Q: The target is a DUF4279 domain-containing protein from Pseudomonadota, possibly just one domain of it, and the binder is an antibody Fv.

Target sequence: MITTVNQDDCLDYFVVVHGIDPQTYERMAVHFECRRGGVRPTDQSRFISIPVTVGTLGSTLAWVKTELNGRHYELHLIVSVATNLSWGEVLIPAQIALLAGQAEAAIKIVFQLKRT

Starting heavy and light chains: VH: QVQLQQSDAELVKPGASVKISCKASGYTSTKYVIHWVKQKPEQGLEWIGYISRKSGKTKYNEKFKGKATLTADKSSSTAYMQLNSLTSEDSAVYFCKMSPDDYWGQGTTLTVSS VL: DIVMTQSQKFMSTSLGNRVSVTCKASQNINDFLAWFQQKPGQSPKTLIYSASYRYSGVPDRFTGSGSGTDFTLTINNVQSEDLAEYFCQQDFSEEDTFGGGTKLEIK

Predicted structure:
């Protein structure tokens, strides 16, 4: 789905949700086996990072949108690109851009140097 | 309240193996990832790996592949780390940590001495 | 592997001062950075997650900042109970890694 022009590039994906209630946080943590999250001390609202793959990105965005329907939240799709070149391209298919927009997700692309 | 209770300190001889436990209590087992961290005296923290209790998925720091084996028992809410072929370099305090909520165990001191 | 570097191993300050602990990542980790406090003989405690958000029960005088590769933990109005070692940690990759630590002494 999301691709680069270099076969040696490494792609990682995360869906990060901020401003969720404790019950929703627990459901996401269990459902996705999340490794990263946090608790805001003032209102007990939480953030959670959901690891995704090329094959699970669409269904994850759809699940999160459905789970959070009618709630206030902030959603980021993070695409990390590790490359050994000084240039590159990231192709985001229209279908993924549509799903992100429907879920009100910002797309954040993170570039980094692949050294070894 | 969630508590991670680790097994007692161990004094073992070089070449032996040890199995350190980390039991979650006071809350549901809905937190599925347990990390293990090594801390030698006067040194920093070194990540060993994690185990997902839901799927059994593990990930290891390359440095600890072959040294550490992570397992979990869902029915007892207990995660285990086995350390093999112990040397004096394995003497440290070992912590378990739950994710995504950050609860830390109290630490288990391992002393490897001839 | 992602290397986390805390260039200051030891820092000394006075009560009421402002101190900044720095951490550098060997690659862009976005905001996937946490700060931990460890007092002598105790387990680490989470201070900051996602580079800048305070964990439950952490005083307002602890402030995290930065993104990408350069991160800072700032302690304003340093108190005697802030005598501890401070570690950064990335969780961007599946292999979590820690900085070498910075010991804060209060004189």
């Amino acid at each position: 789905m999301i691709t680069t022009v270099n076969q040696d590039d490494c792609l990682d994906y995360f869906v990060v949700v901020h401003g969720i209630d404790p019950q929703t946080y627990e459901r996401m943590a269990v459902h996705f086996e999340c490794r990263r999250g946090g608790v805001r001390p003032t209102d007990q609202s939480r953030f959670i990072s959901i690891p995704v793959t090329v094959g699970t990105l669409g269904s994850t965005l759809a699940w999160v949108k459905t789970e959070l329907n009618g709630r206030h939240y902030e959603l980021h799709l993070i695409v990390s690109v590790a490359t050994n070149l000084s240039w590159g391209e990231v192709l985001i298919p229209a279908q993924i851009a549509l799903l992100a927009g429907q879920a009100e997700a910002a797309i954040k692309i993170v570039f980094q140097l692949k050294r070894t | 309240q969630v508590q991670l209770q680790q097994s007692d300190a161990e004094l073992v001889k070089p070449g032996a193996s040890v199995k350190i436990s980390c039991k979650a209590s006071g809350y549901t087992s809905t937190k599925y990832v347990i990390h293990w961290v090594k801390q030698k005296p006067e040194q920093g923290l070194e990540w060993i790996g994690y185990i997902s209790r839901k799927s059994g998925k593990t990930k290891y720091n390359e440095k600890f592949k072959g040294k550490a084996t992570l397992t979990a028992d869902k029915s007892s809410s207990t995660a285990y780390m086995q350390l093999n072929s112990l040397t004096s370099e394995d003497s440290a305090v070992y912590f378990c940590k739950m994710s995504p909520d950050d609860y830390w165990g109290q630490g288990t001191t391992l002393t490897v001495s001839s | 592997d992602i290397v986390m570097t805390q260039s200051q191993k030891f820092m000394s300050t006075s009560l009421g001062n402002r101190v900044s602990v720095t951490c550098k990542a060997s690659q862009n980790i976005n905001d996937f950075l946490a700060w931990f406090q460890q007092k002598p003989g105790q387990s680490p405690k989470t201070l900051i997650y996602s580079a800048s958000y305070r964990y439950s029960g952490v005083p307002d005088r602890f402030t995290g900042s930065g993104s990408g590769t350069d991160f800072t933990l700032t302690i304003n109005n340093v108190q005697s109970e802030d005598l501890a070692e401070y570690f950064c940690q990335q969780d961007f990759s599946e292999e979590d890694t820690f900085g070498g630590g910075t010991k804060l002494e209060i004189k």

Where do they meet?

A: The site spans a target helix carrying Tyr25 and Val30, a loop from Glu33 to Arg36, and strands bearing Phe14 and Ser80. Numbering is sequential along each chain, not by an antibody scheme. Both the structures and the effects of substitutions are computed predictions, not measurements.

Q: The first trial puts arginine in place of heavy Tyr32 and Lys54, and phenylalanine in place of light Asn30. On the target, Tyr32 touches Val30, Lys54 meets His31 and Glu33, and Asn30 grazes Ile78. Does this hurt or help?

A: Neither, by prediction, so the starting design remains the parent, the best so far. Heavy Arg32 and Arg54 form salt bridges with target Glu26 and Glu33, and light Phe30 touches target Ser80 and Val110. These contacts don't explain the lack of gain.

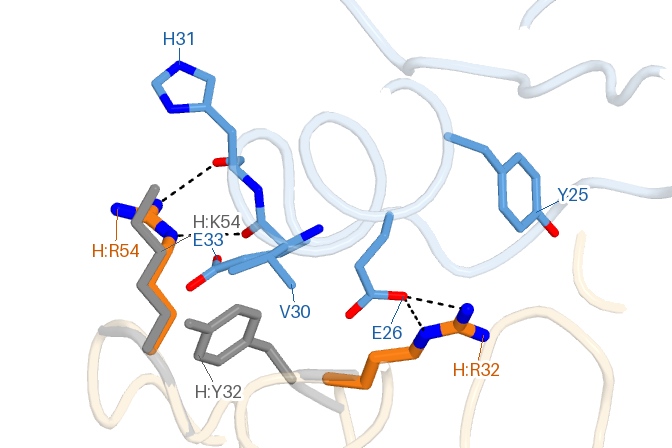
Arginines in place of heavy Tyr32 and Lys54 near target Glu26, Val30 and Glu33, with old side chains gray, new ones orange and target residues blue. In every panel, a dashed line is a polar contact in that particular model; the text follows the consensus of the predictions, so the two can differ.

Q: What's the verdict on alanine in place of heavy Ser55, which hydrogen-bonds to target Glu33 through backbone and side chain?

A: Unfavorable: weaker predicted binding, with no reliable placement of the antibody. The lost hydroxyl probably helps hold that carboxylate.

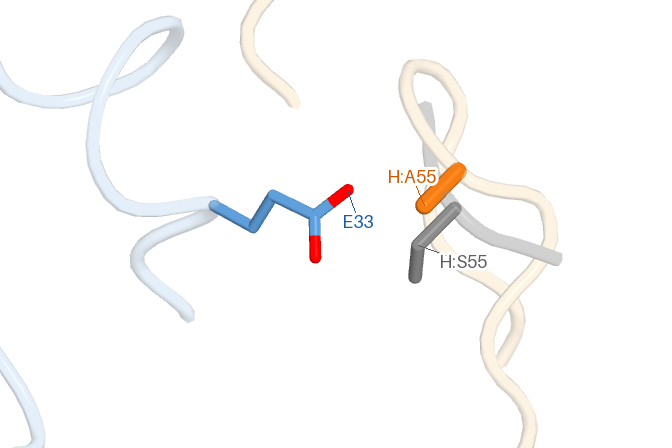
Alanine in place of heavy Ser55, overlaid on the parent's pose beside target Glu33.

Q: How does complex formation respond to tyrosine, arginine and glycine in place of heavy Lys31, Tyr32 and Ser52? Lys31 has no steady contact, Tyr32 touches target Val30, and Ser52 hydrogen-bonds to target Glu33.

A: It is predicted to be strongly disfavored. No dependable pose emerges, so contacts cannot apportion the blame.

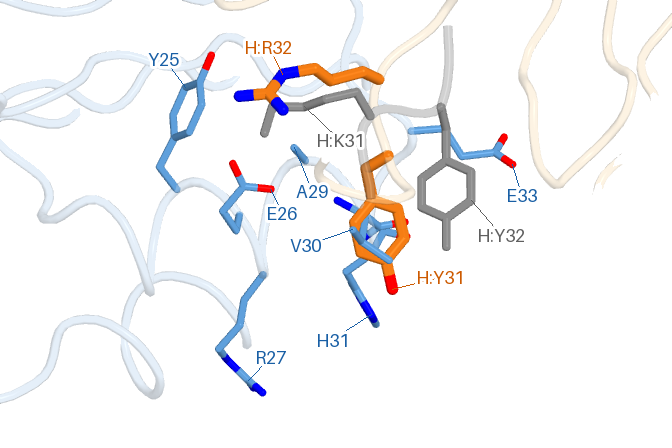
Tyrosine and arginine in place of heavy Lys31 and Tyr32, overlaid on the parent's pose near target Glu26 and Val30.

Q: Take arginine in place of heavy Tyr32 and phenylalanine in place of light Asn30 again, now with arginine in place of light Phe92, which rests against target Phe14 and Ser80. Help or harm?

A: It is predicted to help, and this becomes the parent. Heavy Arg32 pairs with target Glu26, while light Phe30 spreads across target Cys10 to Asp12, Ser80 to Ala82, and Gln112. Light Arg92 only brushes target Leu11 and Asp12. Removing one ring may let the other settle onto the strands, though no substitution is isolated here.

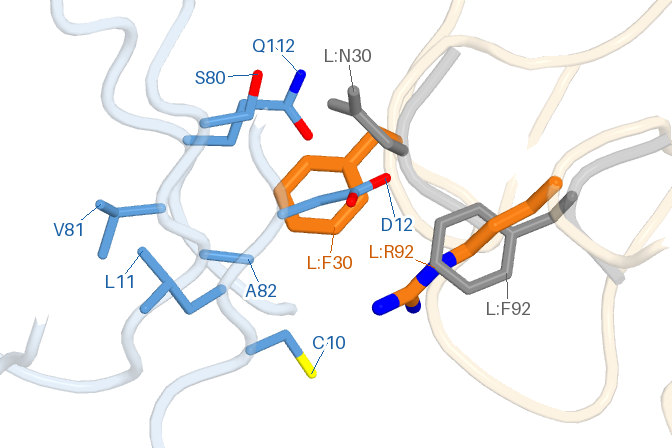
Phenylalanine and arginine in place of light Asn30 and Phe92, near target Asp12, Ser80 and Gln112.

Q: What's the verdict on leucine in place of that light Phe30, with phenylalanine and glutamate in place of heavy Val33 and Asp101? Val33 touches target Glu33, and Asp101 bonds to target Tyr25 and Arg46.

A: Very unfavorable: much weaker predicted binding, and no trustworthy pose. Resizing three contacting side chains may spoil the fit.

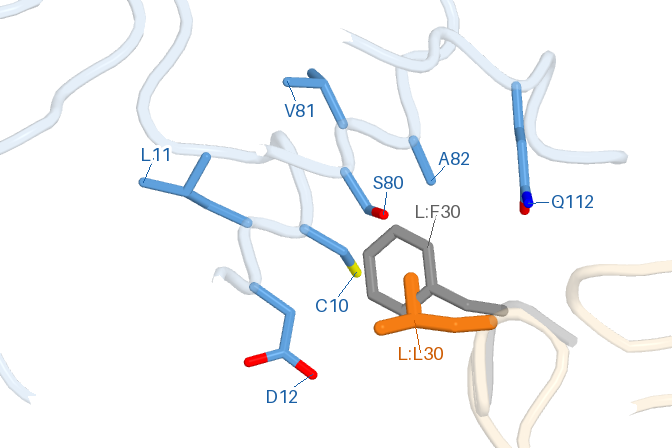
Leucine in place of light Phe30, overlaid on the parent's pose near target Asp12, Ser80 and Gln112.

Q: What happens to complex formation with isoleucine in place of light Asn28, which touches target Cys10 and Ala82?

A: It is predicted to be favored, and the substitution is kept. Ile28 retains both neighbors and reaches target Lys114. A branched hydrocarbon probably suits this largely nonpolar patch better than an amide. Light Arg92 also gains a salt bridge to target Asp12.

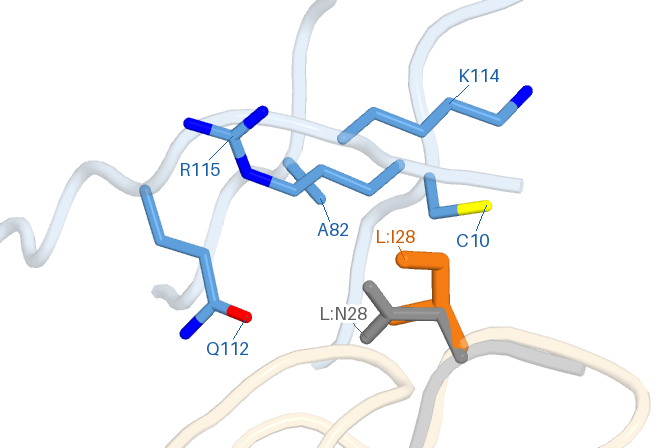
Isoleucine in place of light Asn28, near target Cys10, Ala82 and Lys114.

Q: Next come arginine and leucine in place of heavy Lys54 and Ser99, and aspartate in place of light Glu95. Lys54 contacts target Val30 and His31, while the other two graze target Arg35. Does that hurt or help?

A: It hurts predicted binding, so the parent stays. Arg54 gains a salt bridge to target Glu33 and Leu99 lies against target Arg35, but light Tyr49 loses target Gly38, and light Asp91 its backbone hydrogen bond to target Arg36. Those losses may outweigh the gains.

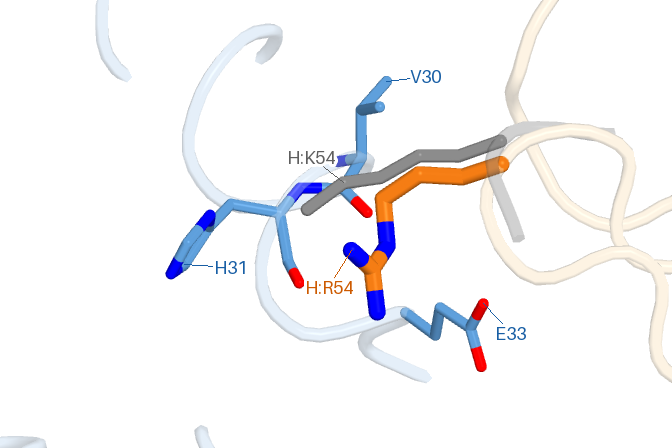
Arginine in place of heavy Lys54, near target Val30, His31 and Glu33.

Q: And the verdict on the same heavy Leu99 and light Asp95, combined instead with glycine in place of heavy Ser52, a hydrogen-bond partner of target Glu33?

A: Favorable: stronger predicted binding, and all three carry forward. Leu99 again lies against target Arg35, which Asp95 only skims. Gly52 hardly reaches target Glu33, but heavy Ser55 regains a backbone hydrogen bond to it. Glycine may let the loop settle around that carboxylate, although it also appears in an earlier losing combination, so context seems to matter.

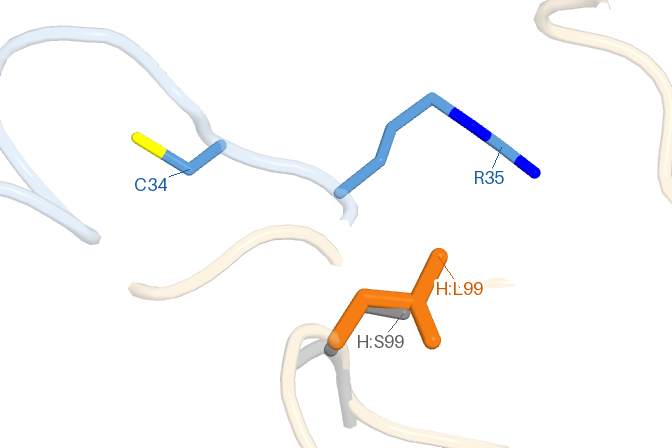
Leucine in place of heavy Ser99, near target Cys34 and Arg35.

Q: How does the complex fare with only leucine in place of light Phe30, the ring covering the target's strands?

A: Its formation is predicted to be disfavored. Leu30 keeps target Asp12 and Gln112 but loses Cys10 and Ser80 to Ala82. The broad, flat ring apparently covers a surface that leucine cannot span.

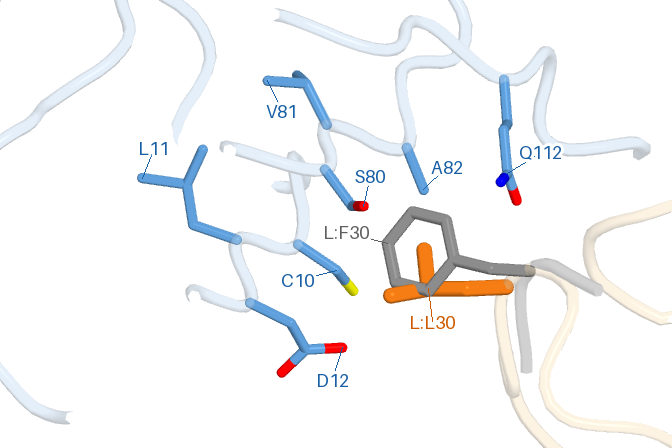
Leucine in place of light Phe30, near target Cys10, Asp12, Ser80 and Gln112.

Q: Heavy Lys54 now touches target Val30 and hydrogen-bonds to His31. Does arginine in its place, alone, hurt or help?

A: Neither, in the prediction, and lysine stays. Arginine engages the same residues, suggesting that either long, positive side chain serves.

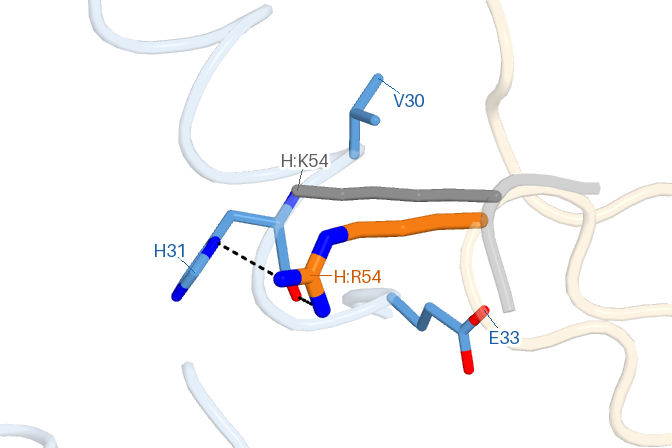
Arginine in place of heavy Lys54, beside target Val30, His31 and Glu33.

Q: What's the verdict on restoring serine in place of heavy Gly52, and asparagine and phenylalanine in place of light Ile28 and Arg92? On the target, Gly52 grazes Glu33, Ile28 covers the Cys10 patch, and Arg92 pairs with Asp12.

A: Very unfavorable: far weaker predicted binding, without a credible pose. Losing nonpolar contact and a salt bridge together could contribute, but the effects cannot be separated.

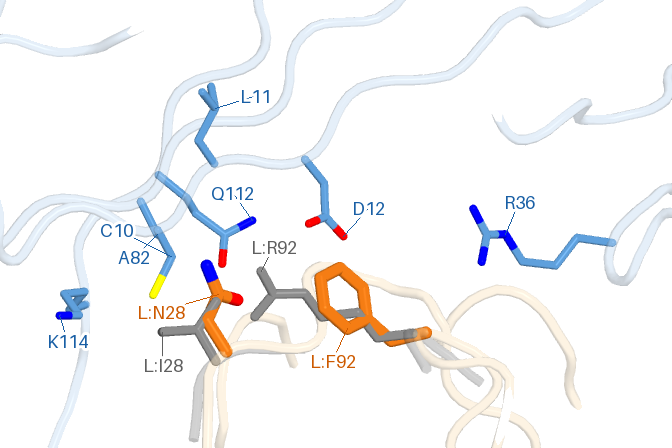
Asparagine and phenylalanine in place of light Ile28 and Arg92, overlaid on the parent's pose near target Cys10, Asp12 and Lys114.

Q: Light Gln90 makes no steady target contact. What does serine in its place do to complex formation?

A: Formation is predicted to be disfavored. Serine makes no steady contact either, but heavy Asp101 loses its salt bridge to target Arg46. The effect is presumably indirect, perhaps through loop support.

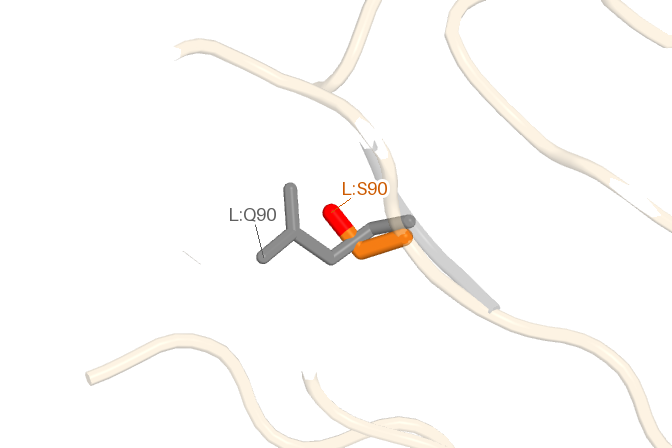
Serine in place of light Gln90, with no target residue close enough to show.

Q: Does tyrosine in place of light Arg92, the partner of target Asp12, hurt or help?

A: It hurts predicted binding. Tyrosine still touches Asp12 but cannot form the salt bridge, and bonds to target Arg36 rearrange. Positive charge likely matters here.

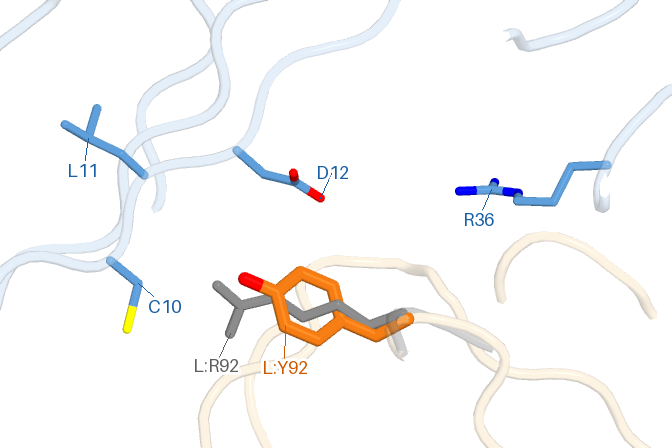
Tyrosine in place of light Arg92, near target Asp12 and Arg36.

Q: What's the verdict on histidine in place of heavy Tyr27, which has no lasting target contact?

A: Indifferent: no real predicted change, so the parent stays. Histidine also lacks a steady contact, which probably explains the tolerance.

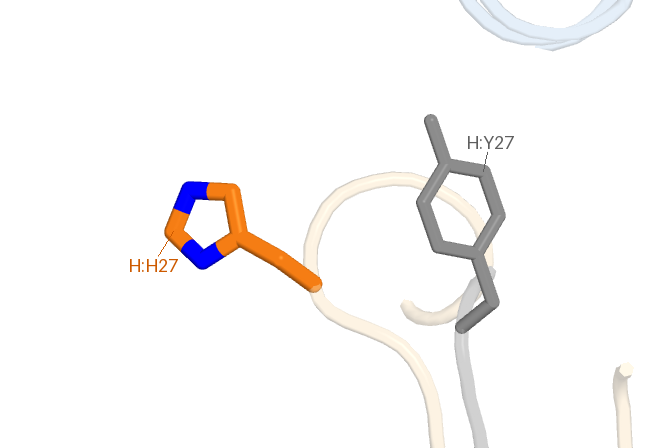
Histidine in place of heavy Tyr27, with no target residue close enough to show.

Q: How does complex formation respond to tyrosines in place of heavy Gly52 and Lys54, and valine in place of heavy Ser55? That loop meets target Val30, His31 and Glu33.

A: It is predicted to be strongly disfavored, with no reliable pose. The added bulk may crowd the loop, and valine lacks the hydroxyl that holds Glu33.

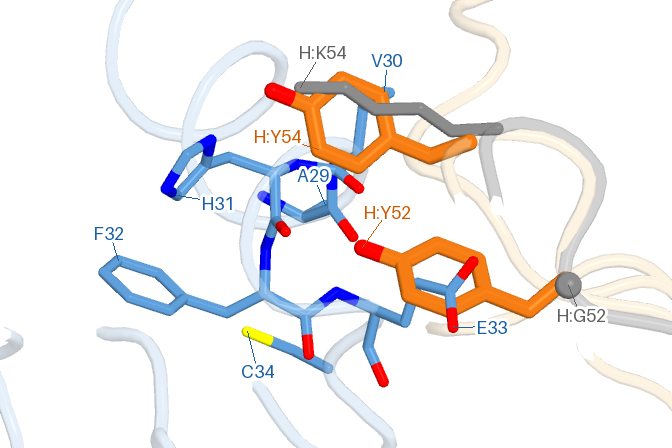
Tyrosines in place of heavy Gly52 and Lys54, overlaid on the parent's pose near target Val30, His31 and Glu33.

Q: Which design is best overall?

A: The eighth trial's, predicted to bind far better than the start. It carries heavy Arg32, Gly52 and Leu99, with light Ile28, Phe30, Arg92 and Asp95.

Its sequence: VH: QVQLQQSDAELVKPGASVKISCKASGYTSTKRVIHWVKQKPEQGLEWIGYIGRKSGKTKYNEKFKGKATLTADKSSSTAYMQLNSLTSEDSAVYFCKMLPDDYWGQGTTLTVSS VL: DIVMTQSQKFMSTSLGNRVSVTCKASQIIFDFLAWFQQKPGQSPKTLIYSASYRYSGVPDRFTGSGSGTDFTLTINNVQSEDLAEYFCQQDRSEDDTFGGGTKLEIK

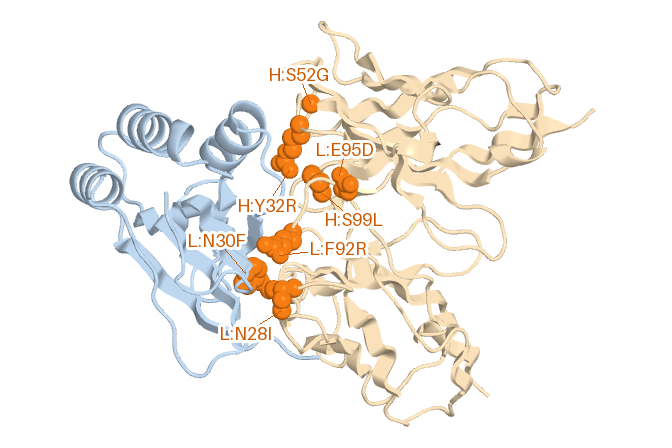
The final complex, with the target pale blue, the binder pale orange and side chains that differ from the start as orange spheres.

Q: So what does this target want from a binder?

A: On the target's strands, the predictions favor an aromatic ring at light 30, a nonpolar side chain at light 28, and a positive charge at light 92 facing target Asp12. At target Glu33, they favor serine's hydroxyl at heavy 55. Single substitutions support each of these.

Heavy Arg32 facing target Glu26, Gly52 beside target Glu33 and Leu99 against target Arg35 are favored only as parts of combinations. The modelled interface also uses heavy Pro100 and Asp101 around target Tyr25, and light Phe32, Asp91 and Asp96 around target Arg35 and Arg36.

The predictions argue against crowding the heavy 52 to 55 loop, shrinking light Phe30, removing the charge of light Arg92, or treating light Gln90 as dispensable because it lacks a direct contact.